Researcher: The target is a polymerase nucleotidyl transferase domain-containing protein from Thermoprotei: MSWEYLKRKWEERKEILKNARQYVKLIKEICVKKIDPDCRVILFGSIARGNYRIDSDIDVLIITDKAKSVWDKANIEVIIERELNIGDPFEFHIVNKNEYENWYKKFIDIYEEF

The starting binder is a nanobody: QVQLVESGGGLVQAGGSLRLSCAASGFISEEDLLGWYRQAPGKQRELVAAIMGVSRPDYADFVKGRFTISRGNAKNTVYLQMNSLSVEDTAVYYCATFSLDDDTDEATEYWGQGTQVTVSS

Predicted starting complex, target first:
């Protein structure tokens, strides 16, 4: 591990966080095209609130009835990550409509839907 | 302009512990990358630990869980807690910062002058 490698990773993370919304638009496009044309994609957390830090995650909620099991959710995440060649700092929350209405909707305050 | 001053080095017996401190004379952003390097006589300088923000540490493989990097409450101080020290840890330890200007994308590095750590068998 080198200082130059760490500086590069730090610079890359900063740029991804700064451009989070551009990535979320691409995530929506992939979800609609390859997973569920009726999917919803919501950006929430510190990016949506406008108070993110270098060590923040980009919280992305994906609502789709294709997310029936833990295995379905994992597969959906892998598809998105591979198509866009992304990972850190994204944190995906993949749920069906029932889970969204009964749980996540109550805890999300500031958000942006794509 | 930031000046970094390391302290907490000294002589310790193998198996012992030391806590290194790095104090900045200027502002250090919570957005900066902070790290510790070491250099033994006749060896290349090597990264020991780094921390991005307040919650994302990285460690060199030789650390093997023995060291912990952290930021102080004052936010202009970084620490390296070193446990289970061995003779191979004998070196001068340097603190460093790296920041990127949002407006110009220019990188700035600041380095301390180092603090000696000597581990006796």
């Amino acid at each position: 591990m080198s200082w130059e490698y760490l500086k590069r990773k730090w610079e890359e993370r900063k740029e991804i966080l700064k451009n989070a919304r551009q990535y979320v638009k691409l995530i929506k496009e992939i979800c609609v095209k390859k997973i569920d044309p009726d999917c919803r994609v919501i950006l929430f957390g510190s990016i949506a609130r406008g108070n993110y830090r270098i060590d923040s995650d980009i919280d992305v909620l994906i609502i789709t009835d294709k997310a029936k099991s833990v295995w379905d959710k994992a597969n959906i995440e892998v598809i998105i990550e591979r198509e866009l060649n992304i990972g850190d700092p994204f944190e995906f929350h993949i749920v069906n409509k029932n889970e969204y209405e009964n749980w996540y909707k109550k805890f999300i305050d500031i958000y942006e839907e794509f | 302009q930031v000046q970094l001053v390391e302290s907490g080095g000294g002589l310790v017996q193998a198996g012992g512990s030391l806590r290194l401190s790095c104090a900045a004379s200027g502002f250090i952003s919570e957005e900066d990358l902070l790290g510790w390097y070491r250099q033994a006589p006749g060896k290349q300088r090597e990264l020991v630990a780094a921390i991005m923000g307040v919650s994302r540490p990285d460690y060199a493989d030789f650390v093997k869980g023995r060291f912990t990097i952290s930021r102080g409450n004052a936010k202009n101080t970084v620490y390296l807690q070193m446990n289970s020290l061995s003779v191979e840890d004998t070196a001068v330890y340097y603190c460093a910062t790296f920041s990127l200007d949002d407006d110009t994308d220019e990188a700035t590095e600041y380095w301390g002058q180092g603090t000696q750590v000597t581990v006796s068998s």

How does it sit, numbering each chain sequentially?

Modeller: Every structure and binding outcome here is a computed prediction, not a measurement. The binder's Leu33 and Phe98 lie against a target helix bearing Trp3, Lys7 and Trp10, while CDR1 and CDR2 reach the target loop from Arg53 to Asp55. Each mutant is made from, and compared with, the best design so far, the parent sequence.

Researcher: After p.Met52Tyr in the binder, does binding go down?

Modeller: Yes, predicted binding falls. Met52 in CDR2 nestles against the target's Trp10, Arg13 and Ile54. Tyrosine yields no reliable pose, perhaps because this spot needs a long, flexible side chain.

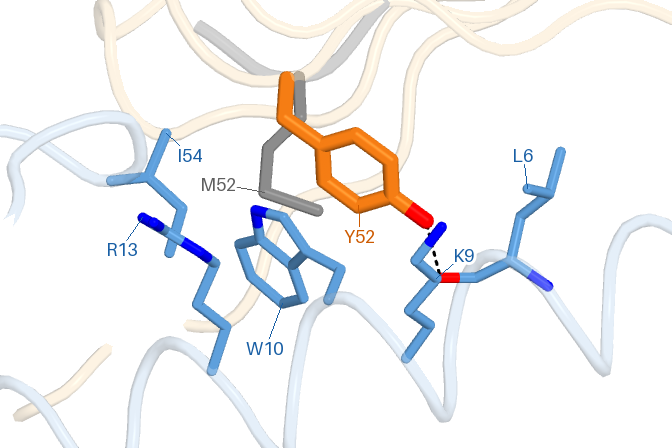
Mutation p.Met52Tyr near target Trp10, Arg13 and Ile54, with the old side chain gray, the new orange and target residues blue. Only one of the repeated predictions is pictured each time, with dashes for its possible hydrogen bonds; the text counts only contacts that most of the models share.

Researcher: Would p.Met52Val compromise the binder's hold?

Modeller: Yes, the modelled hold loosens. The pose is again uncertain; short, branched valine may lack methionine's reach.

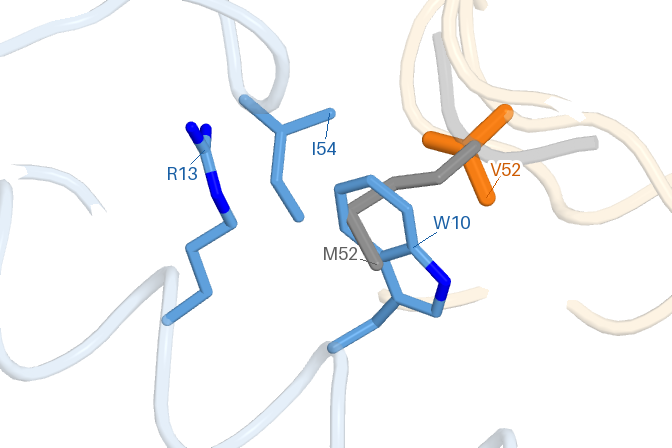
Mutation p.Met52Val near target Trp10, Arg13 and Ile54.

Researcher: What happens with p.Arg56Glu + p.Ala96Tyr?

Modeller: Predicted binding drops sharply. Arg56 in CDR2 pairs with target Asp88, despite lying near target Arg13, and Ala96 in CDR3 meets target Trp3. No dependable pose emerges, so repulsion from Asp88 and crowding at Trp3 are only possibilities.

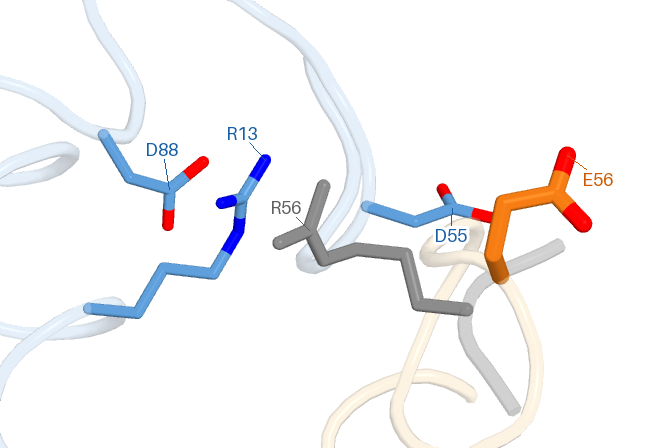
Mutation p.Arg56Glu, laid onto the parent's pose, near target Arg13, Asp55 and Asp88.

Researcher: Would p.Leu33Arg + p.Tyr59Val bind more weakly or more strongly?

Modeller: More weakly, by prediction. Leu33 in CDR1 sits among target Trp3, Leu6, Lys7 and Trp10, while Tyr59 in CDR2 grazes target Met1. The mutant cannot be placed reliably. Arginine may suit that greasy, lysine-edged patch poorly, but its effect is not isolated.

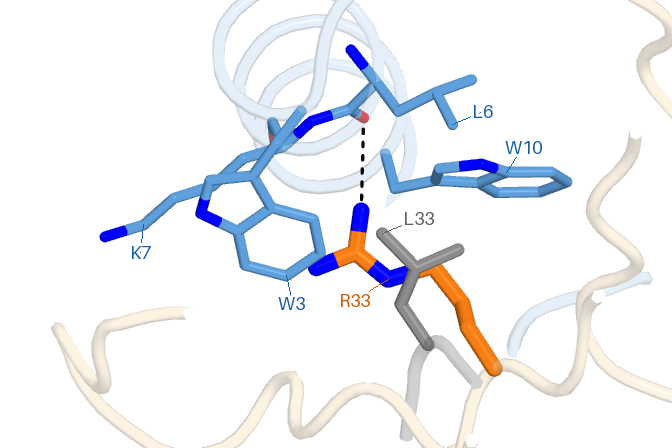
Mutation p.Leu33Arg near target Trp3, Leu6, Lys7 and Trp10.

Researcher: Does p.Leu33Trp weaken the interaction?

Modeller: Yes, it is predicted to. There is no trustworthy pose, but the large ring may not fit the space leucine fills.

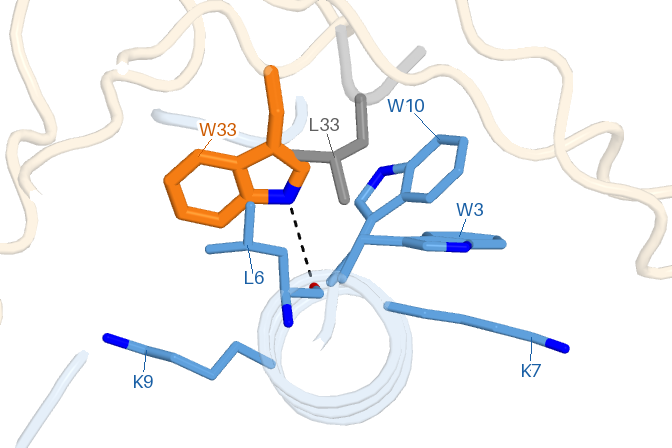
Mutation p.Leu33Trp near target Trp3, Leu6, Lys7 and Trp10.

Researcher: After p.Leu34Met + p.Phe98Tyr, does binding go down?

Modeller: No, predicted binding rises, and this becomes the parent sequence. Tyr98 in CDR3 keeps phenylalanine's contacts with target Trp3, Lys7, Trp10 and Glu11, and adds a hydrogen bond to Glu11, plausibly through its hydroxyl. In CDR1, Met34 brushes target Trp3 where leucine made no lasting contact, while binder Leu47 leaves Trp3. Either mutation could contribute.

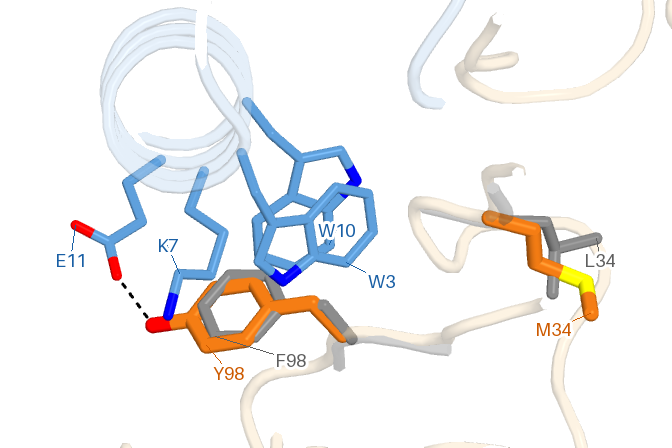
Mutations p.Leu34Met + p.Phe98Tyr near target Trp3, Lys7, Trp10 and Glu11.

Researcher: Would p.Glu31Ile + p.Glu109Trp compromise the hold?

Modeller: Yes, a looser hold is expected. Glu31 in CDR1 forms a salt bridge with target Arg53 and hydrogen bonds with target Trp10 and Ile54; isoleucine loses them all. In CDR3, Trp109 rests against target Trp3 but gives up glutamate's hydrogen bond to it and salt bridge to target Lys7. New packing by binder Asp32 and Leu47 apparently cannot compensate.

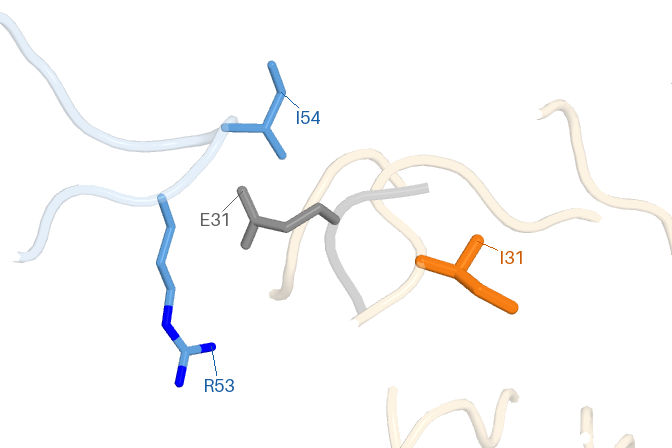
Mutation p.Glu31Ile near target Arg53 and Ile54.

Researcher: What happens with p.Glu31Asp + p.Tyr98Phe?

Modeller: Predicted binding stays about level, so the parent sequence stands. Asp31 keeps glutamate's hydrogen bonds but lacks the salt bridge to target Arg53, and Phe98 loses the hydrogen bond to target Glu11. The mutations could be neutral or could offset each other.

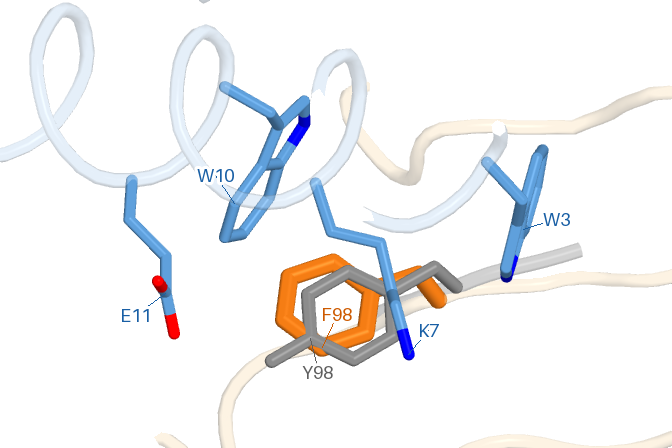
Mutation p.Tyr98Phe near target Trp3, Lys7, Trp10 and Glu11.

Researcher: Would p.Glu31Asp alone bind more weakly or more strongly?

Modeller: More strongly, by prediction, making it the new parent sequence. Here Asp31 keeps all of glutamate's contacts, including the bridge to target Arg53, so contacts do not explain the gain. The previous mutant differs only in having Phe98, which suggests that Tyr98's hydroxyl helps.

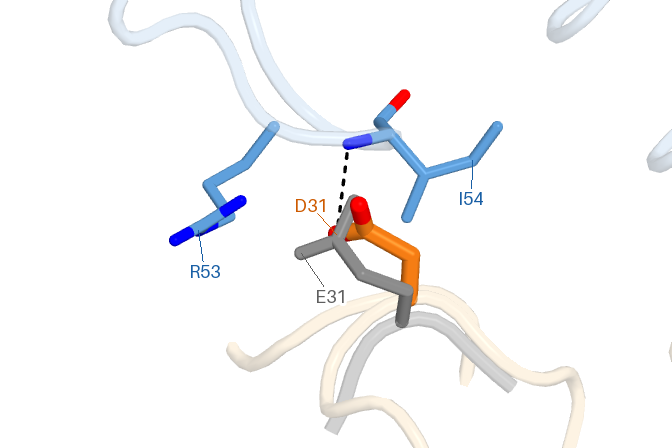
Mutation p.Glu31Asp near target Arg53 and Ile54.

Researcher: Does p.Leu100Ile weaken the interaction?

Modeller: No, the computed interaction is essentially unaffected, and leucine stays. Both isomers at this CDR3 position touch target Trp10 and Glu11, and the hydrogen bond to target Lys14 uses their backbone, which may explain the tolerance.

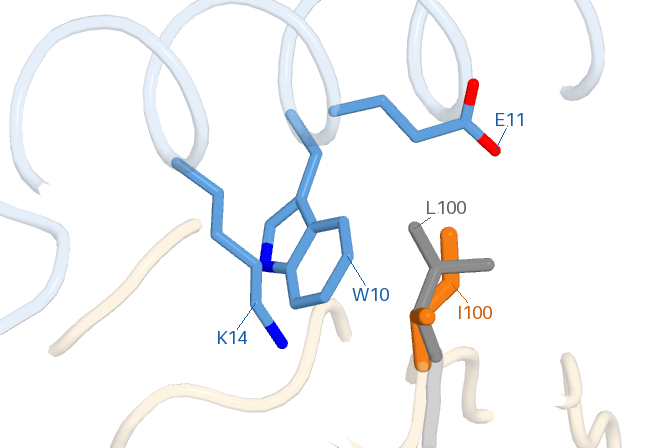
Mutation p.Leu100Ile near target Trp10, Glu11 and Lys14.

Researcher: After p.Glu30Asp + p.Gly35Phe, both in CDR1, does binding go down?

Modeller: Yes, predicted binding declines. Asp30 retains the salt bridge to target Arg53 but no longer packs against it. Gly35 only skims target Trp3, whereas phenylalanine presses against Trp3, Leu6 and Lys7. Binder Leu33 and Ala96 lose their packing with Trp3, and binder Glu109 its hydrogen bond, so the ring may displace useful neighbours, though Asp30 could share the blame.

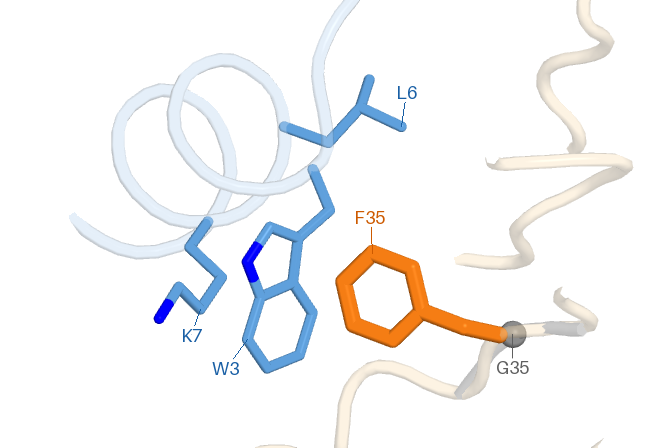
Mutation p.Gly35Phe near target Trp3, Leu6 and Lys7.

Researcher: Would p.Tyr59Phe compromise the hold?

Modeller: Unlikely; the modelled hold is about the same, and tyrosine stays. Either ring only grazes target Met1, so this hydroxyl seems dispensable.

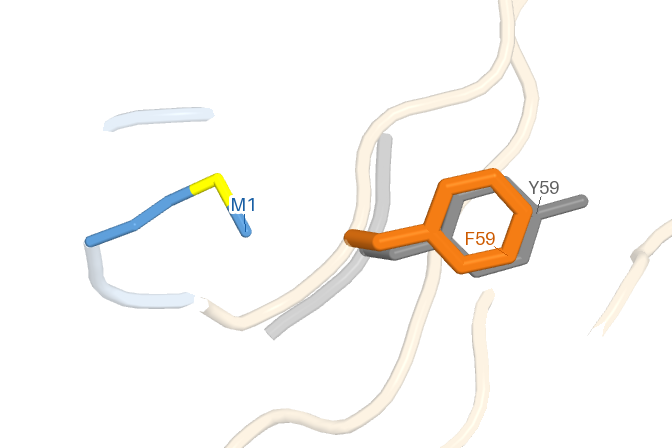
Mutation p.Tyr59Phe near target Met1.

Researcher: What happens with p.Ser99Glu?

Modeller: Binding is expected to go down. Serine and glutamate at this CDR3 position both scarcely reach target Trp10, leaving the loss unexplained by contacts.

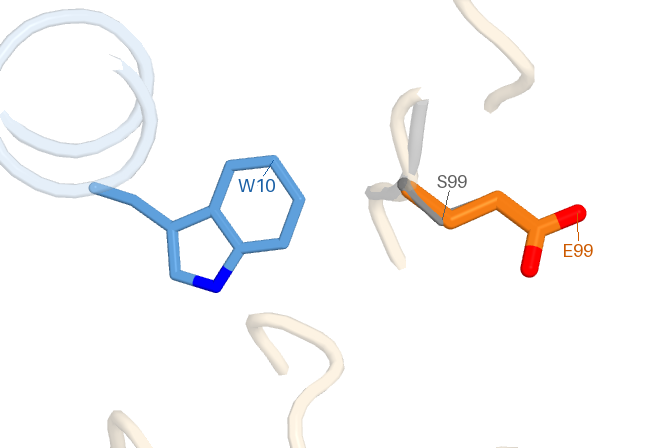
Mutation p.Ser99Glu near target Trp10.

Researcher: Would p.Leu33Val bind more weakly or more strongly?

Modeller: Far more weakly, by prediction. Valine still meets target Trp3 and Trp10 but loses Leu6 and Lys7. Since tryptophan also fares worse, this position seems to need leucine's size and shape as well as its hydrophobicity.

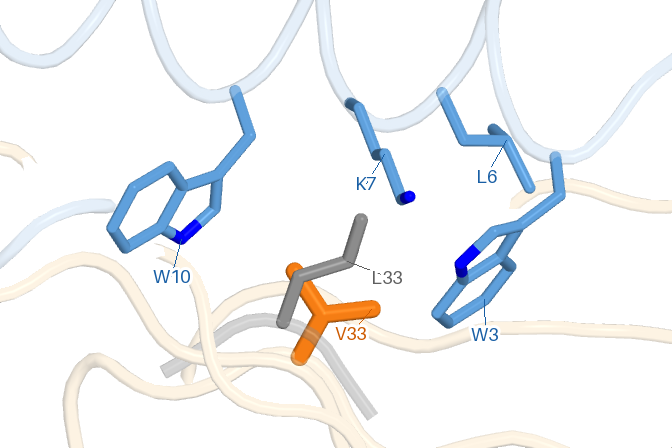
Mutation p.Leu33Val near target Trp3, Leu6, Lys7 and Trp10.

Researcher: Does p.Ala50Val + p.Tyr98Trp weaken the interaction?

Modeller: Yes, the computed interaction weakens. In CDR2, Val50 settles against target Leu6, which alanine only brushes. Trp98 keeps tyrosine's packing but not its hydrogen bond to target Glu11. Binder Met52, Asp58 and Leu100 also lose contacts, so the added bulk may shift the fit.

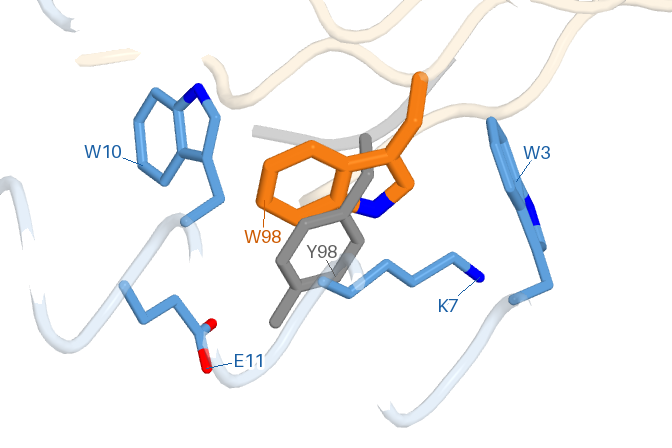
Mutation p.Tyr98Trp near target Trp3, Lys7, Trp10 and Glu11.

Researcher: After p.Tyr59Leu + p.Tyr98Asp, does binding go down?

Modeller: Yes, predicted binding falls steeply. Leu59, like tyrosine, hardly meets target Met1. Asp98 gains a salt bridge to target Lys7 and a hydrogen bond to target Trp3 but loses target Glu11 entirely, while binder Leu100 and Glu109 lose their hydrogen bonds. The new polar contacts seem a poor substitute for the ring, although Leu59 may also matter.

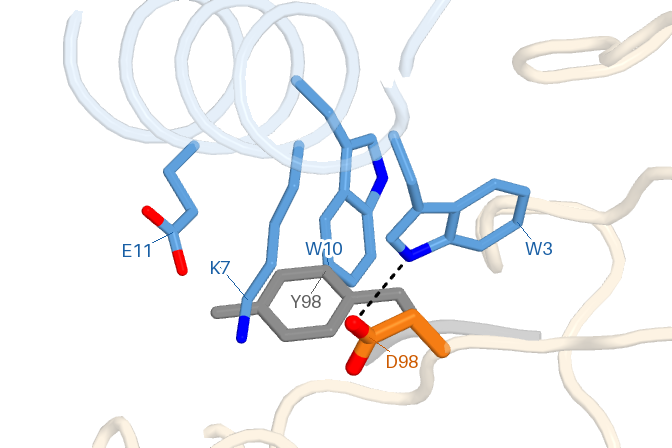
Mutation p.Tyr98Asp near target Trp3, Lys7, Trp10 and Glu11.

Researcher: Would p.Gly53Leu + p.Ala96Met compromise the hold?

Modeller: Yes, the predicted hold is far weaker. In CDR2, Leu53 lies against target Arg13, Ile54 and Asp55, where glycine makes only faint contact. However, binder Met52 loses Arg13 and Ile54, and binder Val54 loses its backbone hydrogen bond to Asp55. Met96 contacts target Trp3 as alanine does. Crowding is plausible at either position.

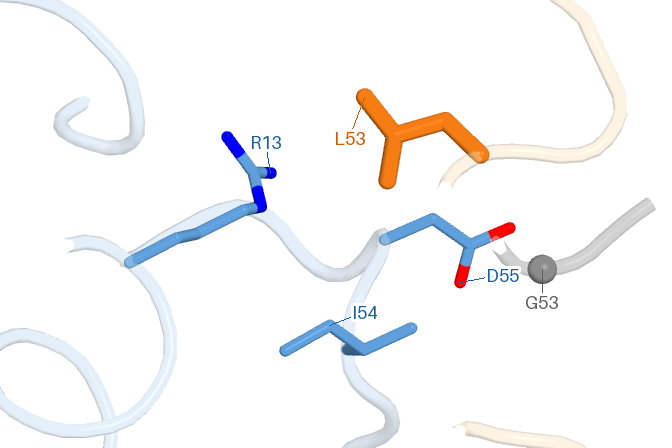
Mutation p.Gly53Leu, with the old binder laid onto the new pose, near target Arg13, Ile54 and Asp55.

Researcher: Which design is best overall?

Modeller: The one carrying p.Glu31Asp + p.Leu34Met + p.Phe98Tyr. It is predicted to bind far better than the start, with moderate confidence in the modelled interface. Its sequence is: QVQLVESGGGLVQAGGSLRLSCAASGFISEDDLMGWYRQAPGKQRELVAAIMGVSRPDYADFVKGRFTISRGNAKNTVYLQMNSLSVEDTAVYYCATYSLDDDTDEATEYWGQGTQVTVSS

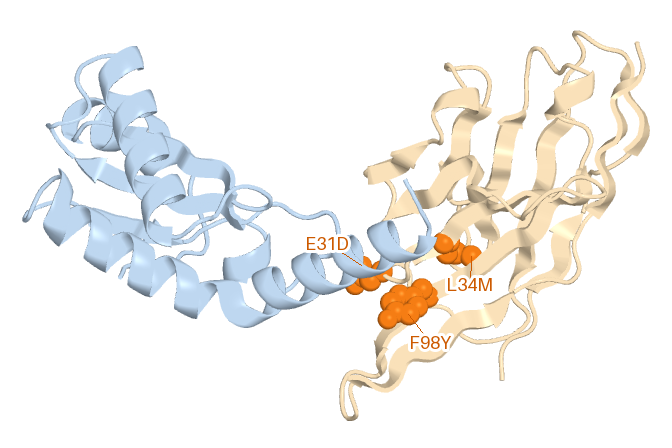
The final complex, target pale blue and binder pale orange, with the binder's Asp31, Met34 and Tyr98 side chains as orange spheres.

Researcher: What does this target want from a binder?

Modeller: The predictions favor closely fitted side chains around the target's Trp3 and Trp10: leucine at binder position 33, flexible methionine at 52, and tyrosine at 98, whose ring packs while it hydrogen-bonds to target Glu11. Met34 accompanies them, but its own contribution is unknown.

Around that core, they favor aspartate at binder position 31, facing target Arg53. The best design also keeps acids at 30, 102 and 109, paired with target Arg53, Lys14 and Lys7 respectively, along with binder Arg56 opposite target Asp88 and CDR2 backbone hydrogen bonds to target Asp55. Conservative swaps at binder positions 59 and 100 appear tolerated.

The predictions disfavor resizing the binder's residue 33 or 52 and placing glutamate at 99. Less certainly, because those mutations come in pairs, they disfavor removing the acids at 31 and 109, reversing the charge at 56, placing tryptophan or aspartate at 98, and adding bulk at 35, 50, 53 or 96, where a larger side chain may cost its neighbours their contacts.